The binder covers a mostly helical patch on a CheY-like chemotaxis protein from Actinomycetes. This surface combines aromatic and aliphatic side chains with positively charged arginine and lysine.

Target sequence: MAVRCLIVDDSSRFIAAARGLLDGGAVSVVGAATTADDALQKIDELRPDVVLLDIDLGPESGFEVARRLGERVESERAGSERAGSEGAESERAGSGGAGGPRVILISARARADYEDLIAAVPVAGFLGKLELSPAAIIEMVSSC

The starting design is a 77-residue minibinder: SPLMSAAAIRRMVRSPPDDRELKQAIALAASMYTSEDDLRRFIDEVRRNVSDPDMLRWLRDLEEQFLREIREEEAAQ

This is the structural model for those sequences.
């Protein structure tokens, strides 16, 4: 099964180029978003496995989007535990939320510029934009 | 300063195993420039490392497309 990927970047040029590079094999690009609010809506609509999230979204920060996603996954888990009488073991399988996508931060800048900020958000990892490939995405989400 | 050095551009052109992968890498890198002058410099450096006529034609078309898009983005500010 192909890994279903959403691209979040405020550049239409980058989105088009990234689709050309990534889509068609082990990765399927199921959508794209240019703002934080559009990204959250598309995550709900498309239920991607992976979100490629640009740190620079113009007036918005990809770190803020990552935090909002983490908060949303936590809120969904708390609501599910309140409603269900069953054990929550199936919902707590690992560090990522069972209902949320894996997030990979992307940037034109080096990881070293963001080391502390990356560590503070609930993401699977970081890839430089020039290092994007289907294999790099698969490796990053498989290592968890 | 430029996104890619001349040496990095040369490595990119020589690394991919086929023309399709090379075009994808060039388009990705080109998509990240937001200045007409920087994009022209990038494409000129790629052009210095390519001799295939089909690739040169493709580079010309890519540059025209992205220059147009940069100008449209600047006009929208």
């Amino acid at each position: 099964m192909a890994v279903r990927c959403l691209i979040v970047d405020d550049s239409s040029r980058f989105i088009a180029a990234a689709r050309g590079l990534l889509d068609g094999g082990a990765v399927s690009v199921v959508g794209a978003a240019t703002t934080a609010d559009d990204a959250l809506q598309k995550i709900d609509e498309l239920r991607p496995d992976v979100v490629l999230l640009d740190i620079d979204l113009g007036p918005e920060s990809g770190f803020e989007v990552a935090r909002r996603l983490g908060e949303r996954v936590e809120s969904e888990r708390a609501g599910s535990e309140r409603a269900g009488s069953e054990g929550a073991e199936s919902e707590r399988a690992g560090s990522g939320g069972a209902g949320g996508p894996r997030v990979i931060l992307i940037s034109a800048r080096a990881r070293a510029d963001y080391e502390d900020l990356i560590a503070a958000v609930p993401v699977a990892g970081f890839l430089g934009k020039l290092e994007l490939s289907p294999a790099a995405i698969i490796e990053m989400v498989s290592s968890c | 300063s430029p996104l890619m050095s001349a040496a990095a551009i040369r490595r990119m052109v020589r690394s991919p195993p086929d023309d399709r992968e090379l075009k994808q890498a060039i388009a990705l890198a080109a998509s990240m420039y937001t200045s007409e002058d920087d994009l022209r410099r990038f494409i000129d450096e790629v052009r210095r490392n390519v001799s295939d006529p089909d690739m040169l034609r493709w580079l010309r078309d890519l540059e025209e497309q992205f220059l147009r898009e940069i100008r449209e983005e600047e006009a929208a500010q």

The binder's second helix lies across target Phe14, Ala17, Ala18, Gly20 and Leu21 and reaches Ala108, Lys129 and Leu130, while its fourth helix meets target Arg13. All structures and binding outcomes here are computational predictions, and none has been measured. Each design is compared with the best so far, the current lead.

In the starting binder, I70Q is predicted to reduce binding. Ile70, on the fourth helix, rests against target Arg13, whereas glutamine only grazes it. An arginine has a hydrocarbon stem beneath its charged tip, and isoleucine may be the better partner for it.

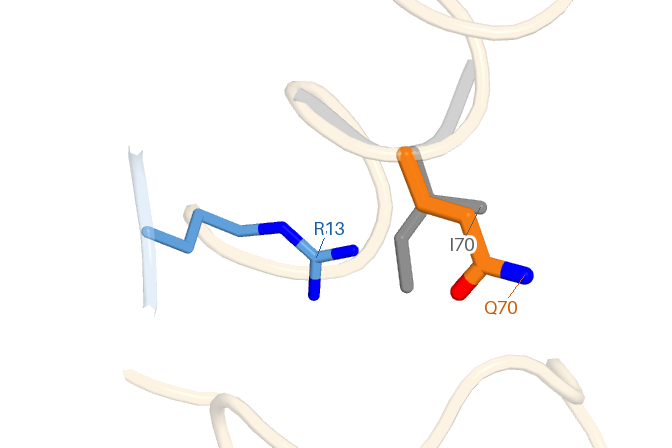
I70Q beside target Arg13, with the old side chain in gray, the new one in orange and the target in blue. In every panel, a dashed line is a polar contact in that particular model; the text counts only contacts that most of the models share.

The predicted effect of I70E is strongly unfavorable. Glutamate trades the nonpolar contact for a salt bridge with target Arg13, an attractive exchange on paper. With both polar replacements faring worse, position 70 seems to value hydrophobic bulk over charge pairing. Ile70 stays.

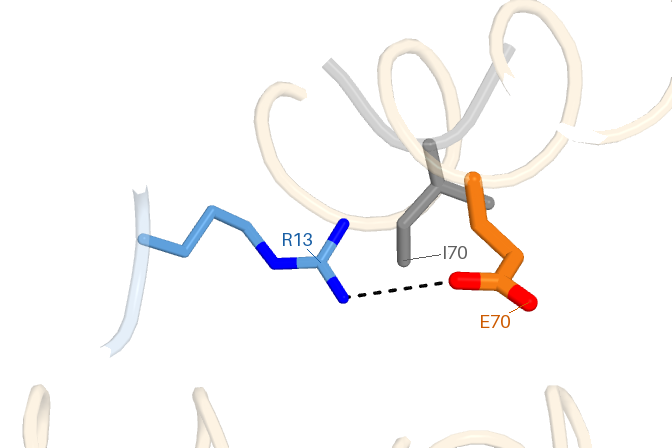
I70E beside target Arg13.

With M4N/L28F/M32F, the design is expected to fall far behind the current lead. Met4, in a binder loop, normally touches target Leu130, while Leu28 and Met32 on the second helix cover target Phe14 and its neighbors. The altered binder cannot be placed reliably, and the blame cannot be assigned to any one replacement.

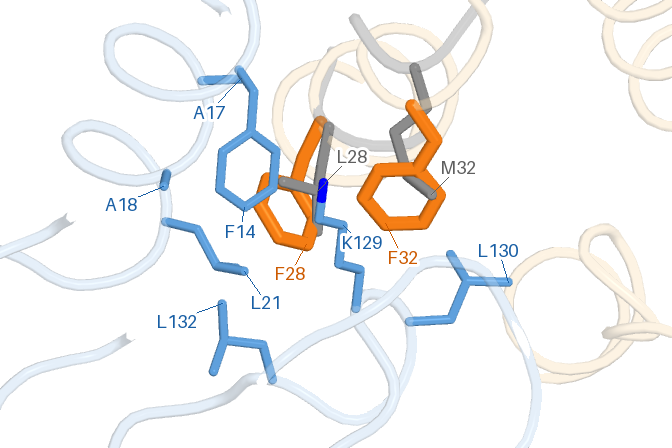
L28F and M32F near target Phe14, Leu21, Lys129 and Leu130.

For F66Y, predicted affinity improves. Both rings sit against target Arg13 from the fourth helix, an arrangement that suits arginine's flat, charged end. Tyrosine's hydroxyl may fit these polar surroundings better, although the contacts themselves do not explain the gain. This design becomes the current lead.

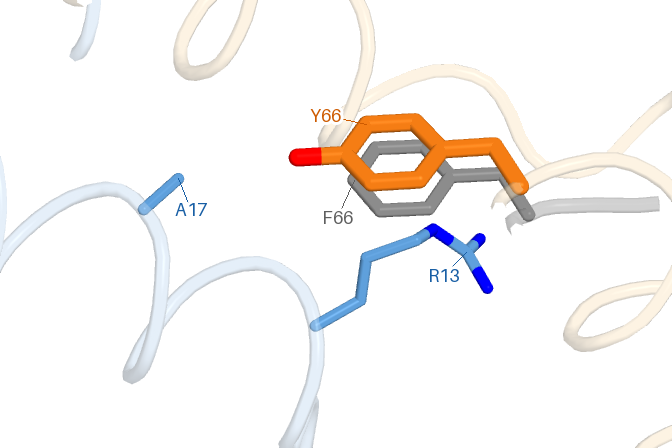
F66Y with target Arg13 and Ala17.

Compared with that lead, the binder carrying E69R shows a large loss of predicted affinity. Glu69, on the fourth helix, only brushes target Arg13, yet reversing its charge leaves no dependable model of the complex. Repulsion between the arginines is a plausible cause.

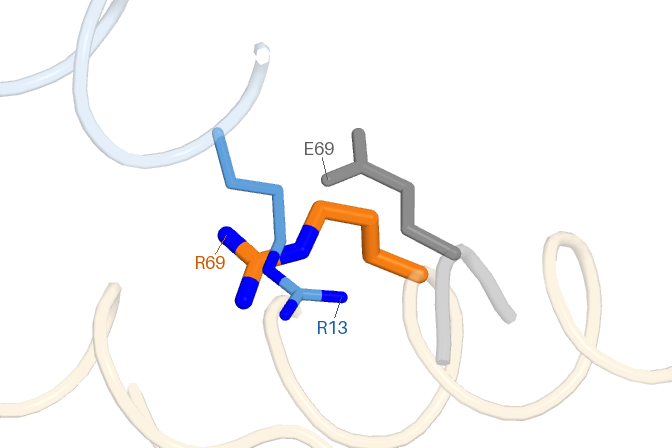
E69R beside target Arg13.

Placing S31I in the current lead shifts predicted binding sharply for the worse. Ser31, on the second helix, nestles against target Arg13 and shares a backbone hydrogen bond with it. With isoleucine, the binder's position becomes uncertain, perhaps because a larger, branched side chain crowds this close approach.

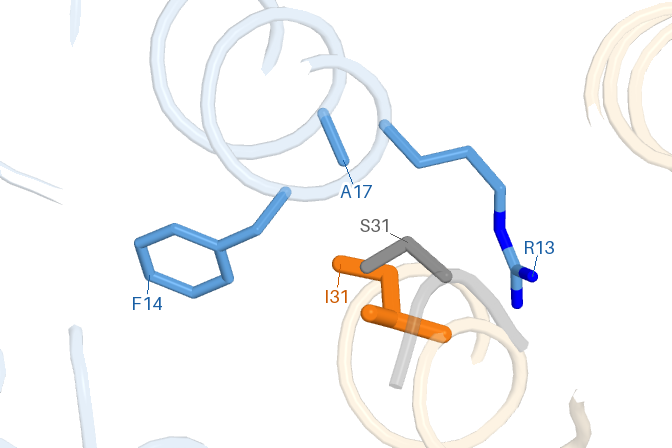
S31I near target Arg13, Phe14 and Ala17.

Together, Q24E/L28A/E73Q greatly weaken modelled binding. In the lead, Gln24 on the second helix hydrogen-bonds to the backbone of target Gly20, Leu28 covers the hydrophobic patch around target Phe14, and Glu73 on the fourth helix forms a salt bridge with target Arg13. The replacements remove a side-chain hydrogen-bond donor, nonpolar bulk and that charge pair all at once, and no trustworthy binding arrangement emerges.

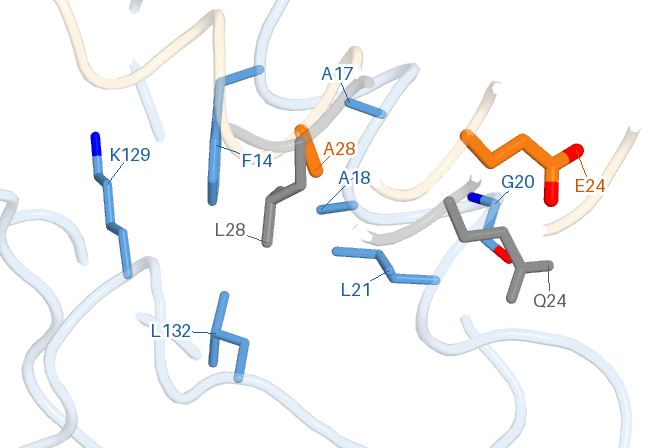
L28A and Q24E near target Phe14, Ala17, Ala18, Gly20 and Leu21.

The computed effect of E73Y is highly unfavorable. The salt bridge to target Arg13 disappears, and tyrosine merely skims target Asp10. Binder Ser31 picks up a contact with target Phe14, but this apparently cannot make up for the missing charge pair.

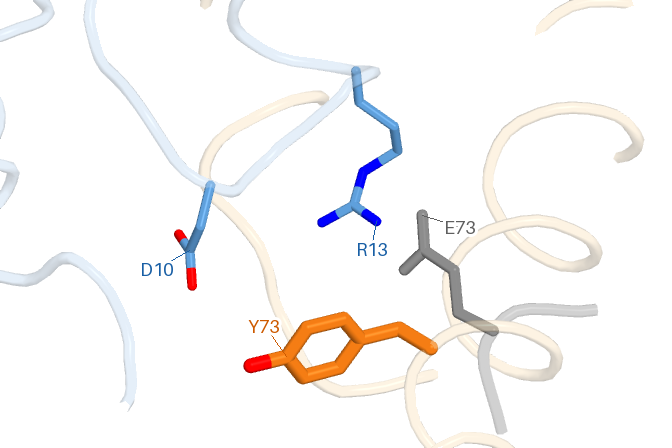
E73Y with target Asp10 and Arg13.

Given M4V/S31T/E73A, the binder is predicted to trail the current lead by a wide margin. Val4 still reaches target Leu130, and Thr31 touches target Arg13 and Phe14. However, Ala73 has no lasting target contact, and the backbone hydrogen bonds to Arg13 from binder positions 31 and 33 are gone. Binder Glu69 now forms a salt bridge with Arg13, without rescuing the design. The result fits a need for Glu73, though it does not isolate it.

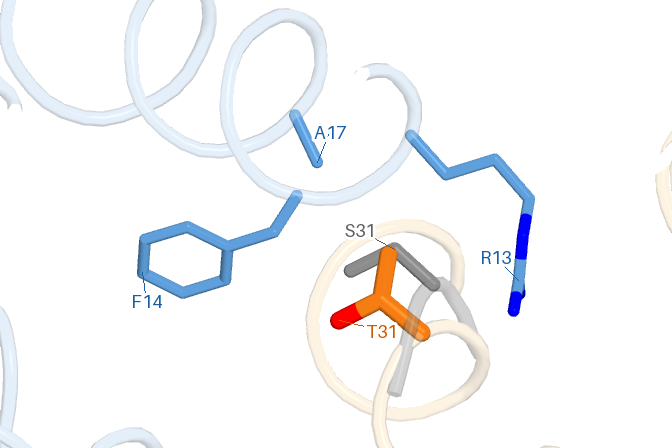
S31T near target Arg13, Phe14 and Ala17.

For A29P, expected affinity is essentially unaltered. Proline, on the second helix, leans against target Leu130, which alanine hardly reached, but binder Met4 loses its hold on the same residue. The two changes may cancel out, and the lead keeps Ala29.

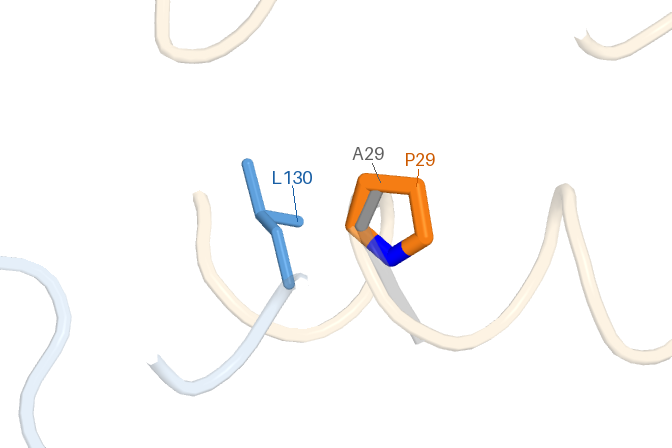
A29P beside target Leu130.

Relative to the current lead, the binder carrying M32L shows a gain in predicted affinity. Leucine keeps methionine's contacts with target Phe14, Lys129 and Leu130 and gives up Ala108. Next door, binder Ser31 gains contact with Phe14 and loses its backbone hydrogen bond to Arg13. A compact, less flexible hydrophobic side chain may simply fit this spot better. Leu32 joins Tyr66 in the new lead.

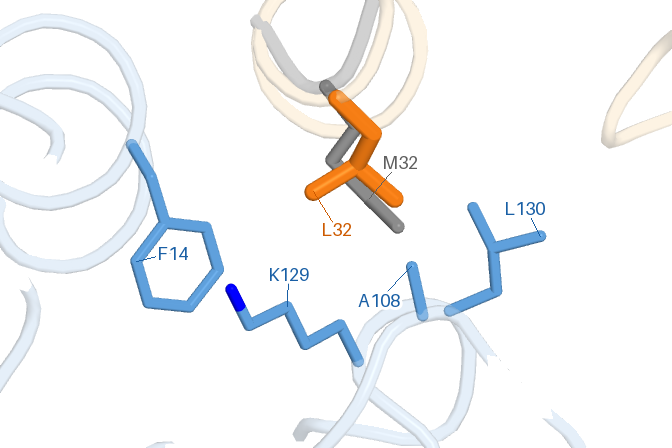
M32L among target Phe14, Ala108, Lys129 and Leu130.

Introducing Q24K leaves predicted binding about where it was. Lysine lacks glutamine's hydrogen bond to the backbone of target Gly20, but it still lies along Gly20 and Leu21. That hydrogen bond therefore looks dispensable, and the lead is unchanged.

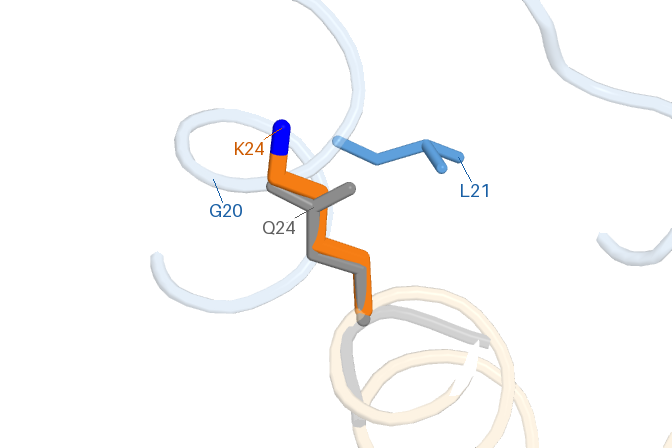
Q24K with target Gly20 and Leu21.

In this binder, M4I/L32G/E73S is expected to reduce binding severely. Glycine removes the side chain that met target Phe14, Lys129 and Leu130, and tends to loosen helices. Serine cannot replace the charge pair with target Arg13, and isoleucine reshapes the loop residue that touched Leu130. Any of these could contribute, and the complex no longer yields a credible model.

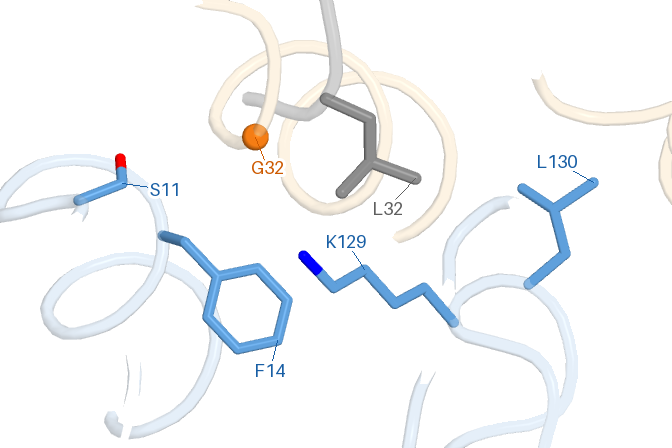
L32G near target Ser11, Phe14, Lys129 and Leu130.

The modelled effect of V46L is roughly neutral. Position 46 lies on the binder's third helix, where neither valine nor leucine makes sustained contact with the target. This conservative replacement is not carried forward.

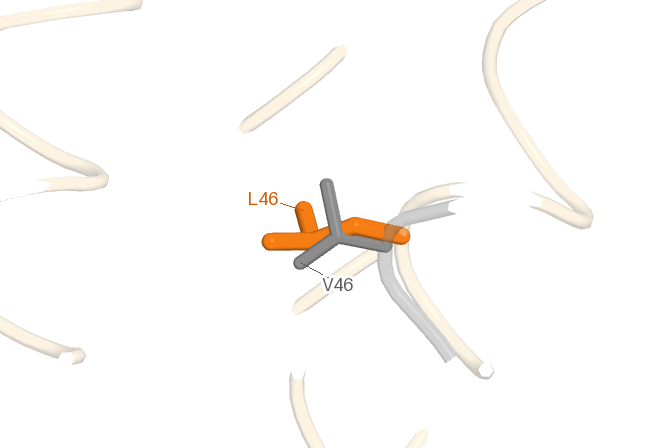
V46L, with no target residue close enough to be drawn.

With L3R/M4Q/Y33K, the current lead is predicted to remain by far the better binder. All three positions sit in binder loops. Arg3 loses leucine's light touch on target Ala108 and Leu130, and Gln4 scarcely reaches Leu130. Lys33 preserves the backbone hydrogen bond to target Arg13, but binder Leu28 slips off target Ala18. Thinner nonpolar cover and added positive charge near a basic surface are both possible causes.

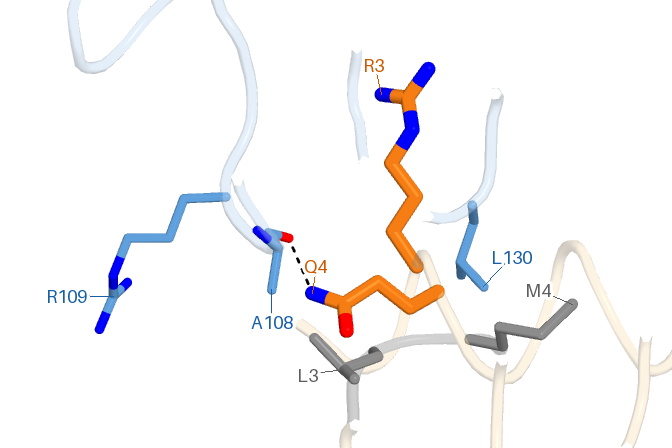
M4Q and L3R near target Ala108, Arg109 and Leu130.

For L28F, predicted affinity is compromised. Phenylalanine retains leucine's contacts with target Phe14, Ala17, Ala18 and Leu21 and extends to Lys129 and Leu132, while binder Gln24 loses touch with Leu21. The larger ring may disturb how the helix sits, so a wider reach need not mean a better fit. Leu28 stays.

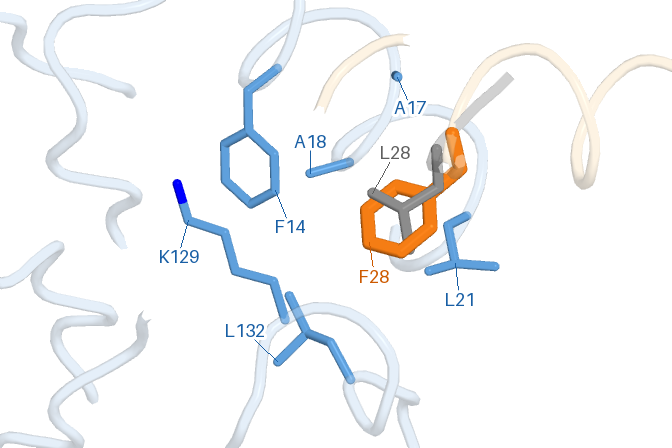
L28F among target Phe14, Ala17, Ala18, Leu21, Lys129 and Leu132.

Against the current lead, the binder carrying Q24K/A25H/L39F shows a gain in computed affinity. Lys24 again lies along target Gly20 and Leu21 without the hydrogen bond. His25, beside it on the second helix, reaches Leu21, where alanine made no consistent contact. Position 39, on the third helix, stays clear of the target, and binder Glu69 gains a salt bridge with target Arg13. Since Q24K alone was about neutral, the benefit probably involves His25, Phe39 or the combination. All three replacements are kept.

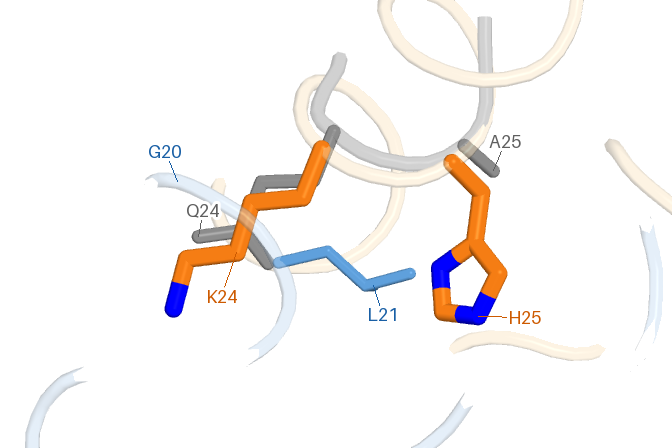
Q24K and A25H with target Gly20 and Leu21.

That design is the best overall. It carries Q24K/A25H/M32L/L39F/F66Y, has a confidently modelled interface and is predicted to bind far better than the starting design.

Final sequence: SPLMSAAAIRRMVRSPPDDRELKKHIALAASLYTSEDDFRRFIDEVRRNVSDPDMLRWLRDLEEQYLREIREEEAAQ

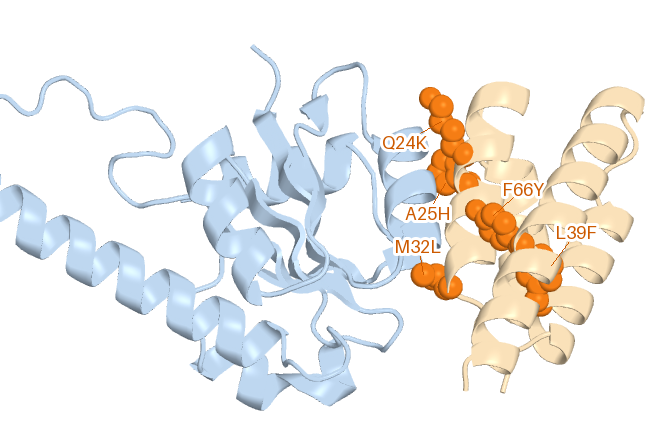
The final complex, with the target in pale blue, the binder in pale orange and side chains that differ from the start as orange spheres.

The predictions favor a binder that covers this target's hydrophobic patch and surrounds its Arg13. On the patch, they prefer leucine at binder positions 28 and 32, against target Phe14 and its neighbors, with Met4 reaching target Leu130. At the edge by target Gly20 and Leu21, position 24 accepts glutamine or lysine, and His25 adds a contact whose individual value is untested.

Around target Arg13, the favored binder residues are acidic Glu73 and Glu69, aromatic Tyr66 and small Ser31, with a backbone hydrogen bond from Tyr33. Position 70 does best as nonpolar isoleucine, even though it is not among the final design's main contacts.

The models argue against a positive charge at 69, losing the acid at 73, glutamine or glutamate at 70, extra bulk at 31 and phenylalanine at 28. Combinations that shrink Leu28 or Leu32, or make positions 3 and 4 polar, also fare badly. On this surface, a new contact or salt bridge is no guarantee of better predicted binding.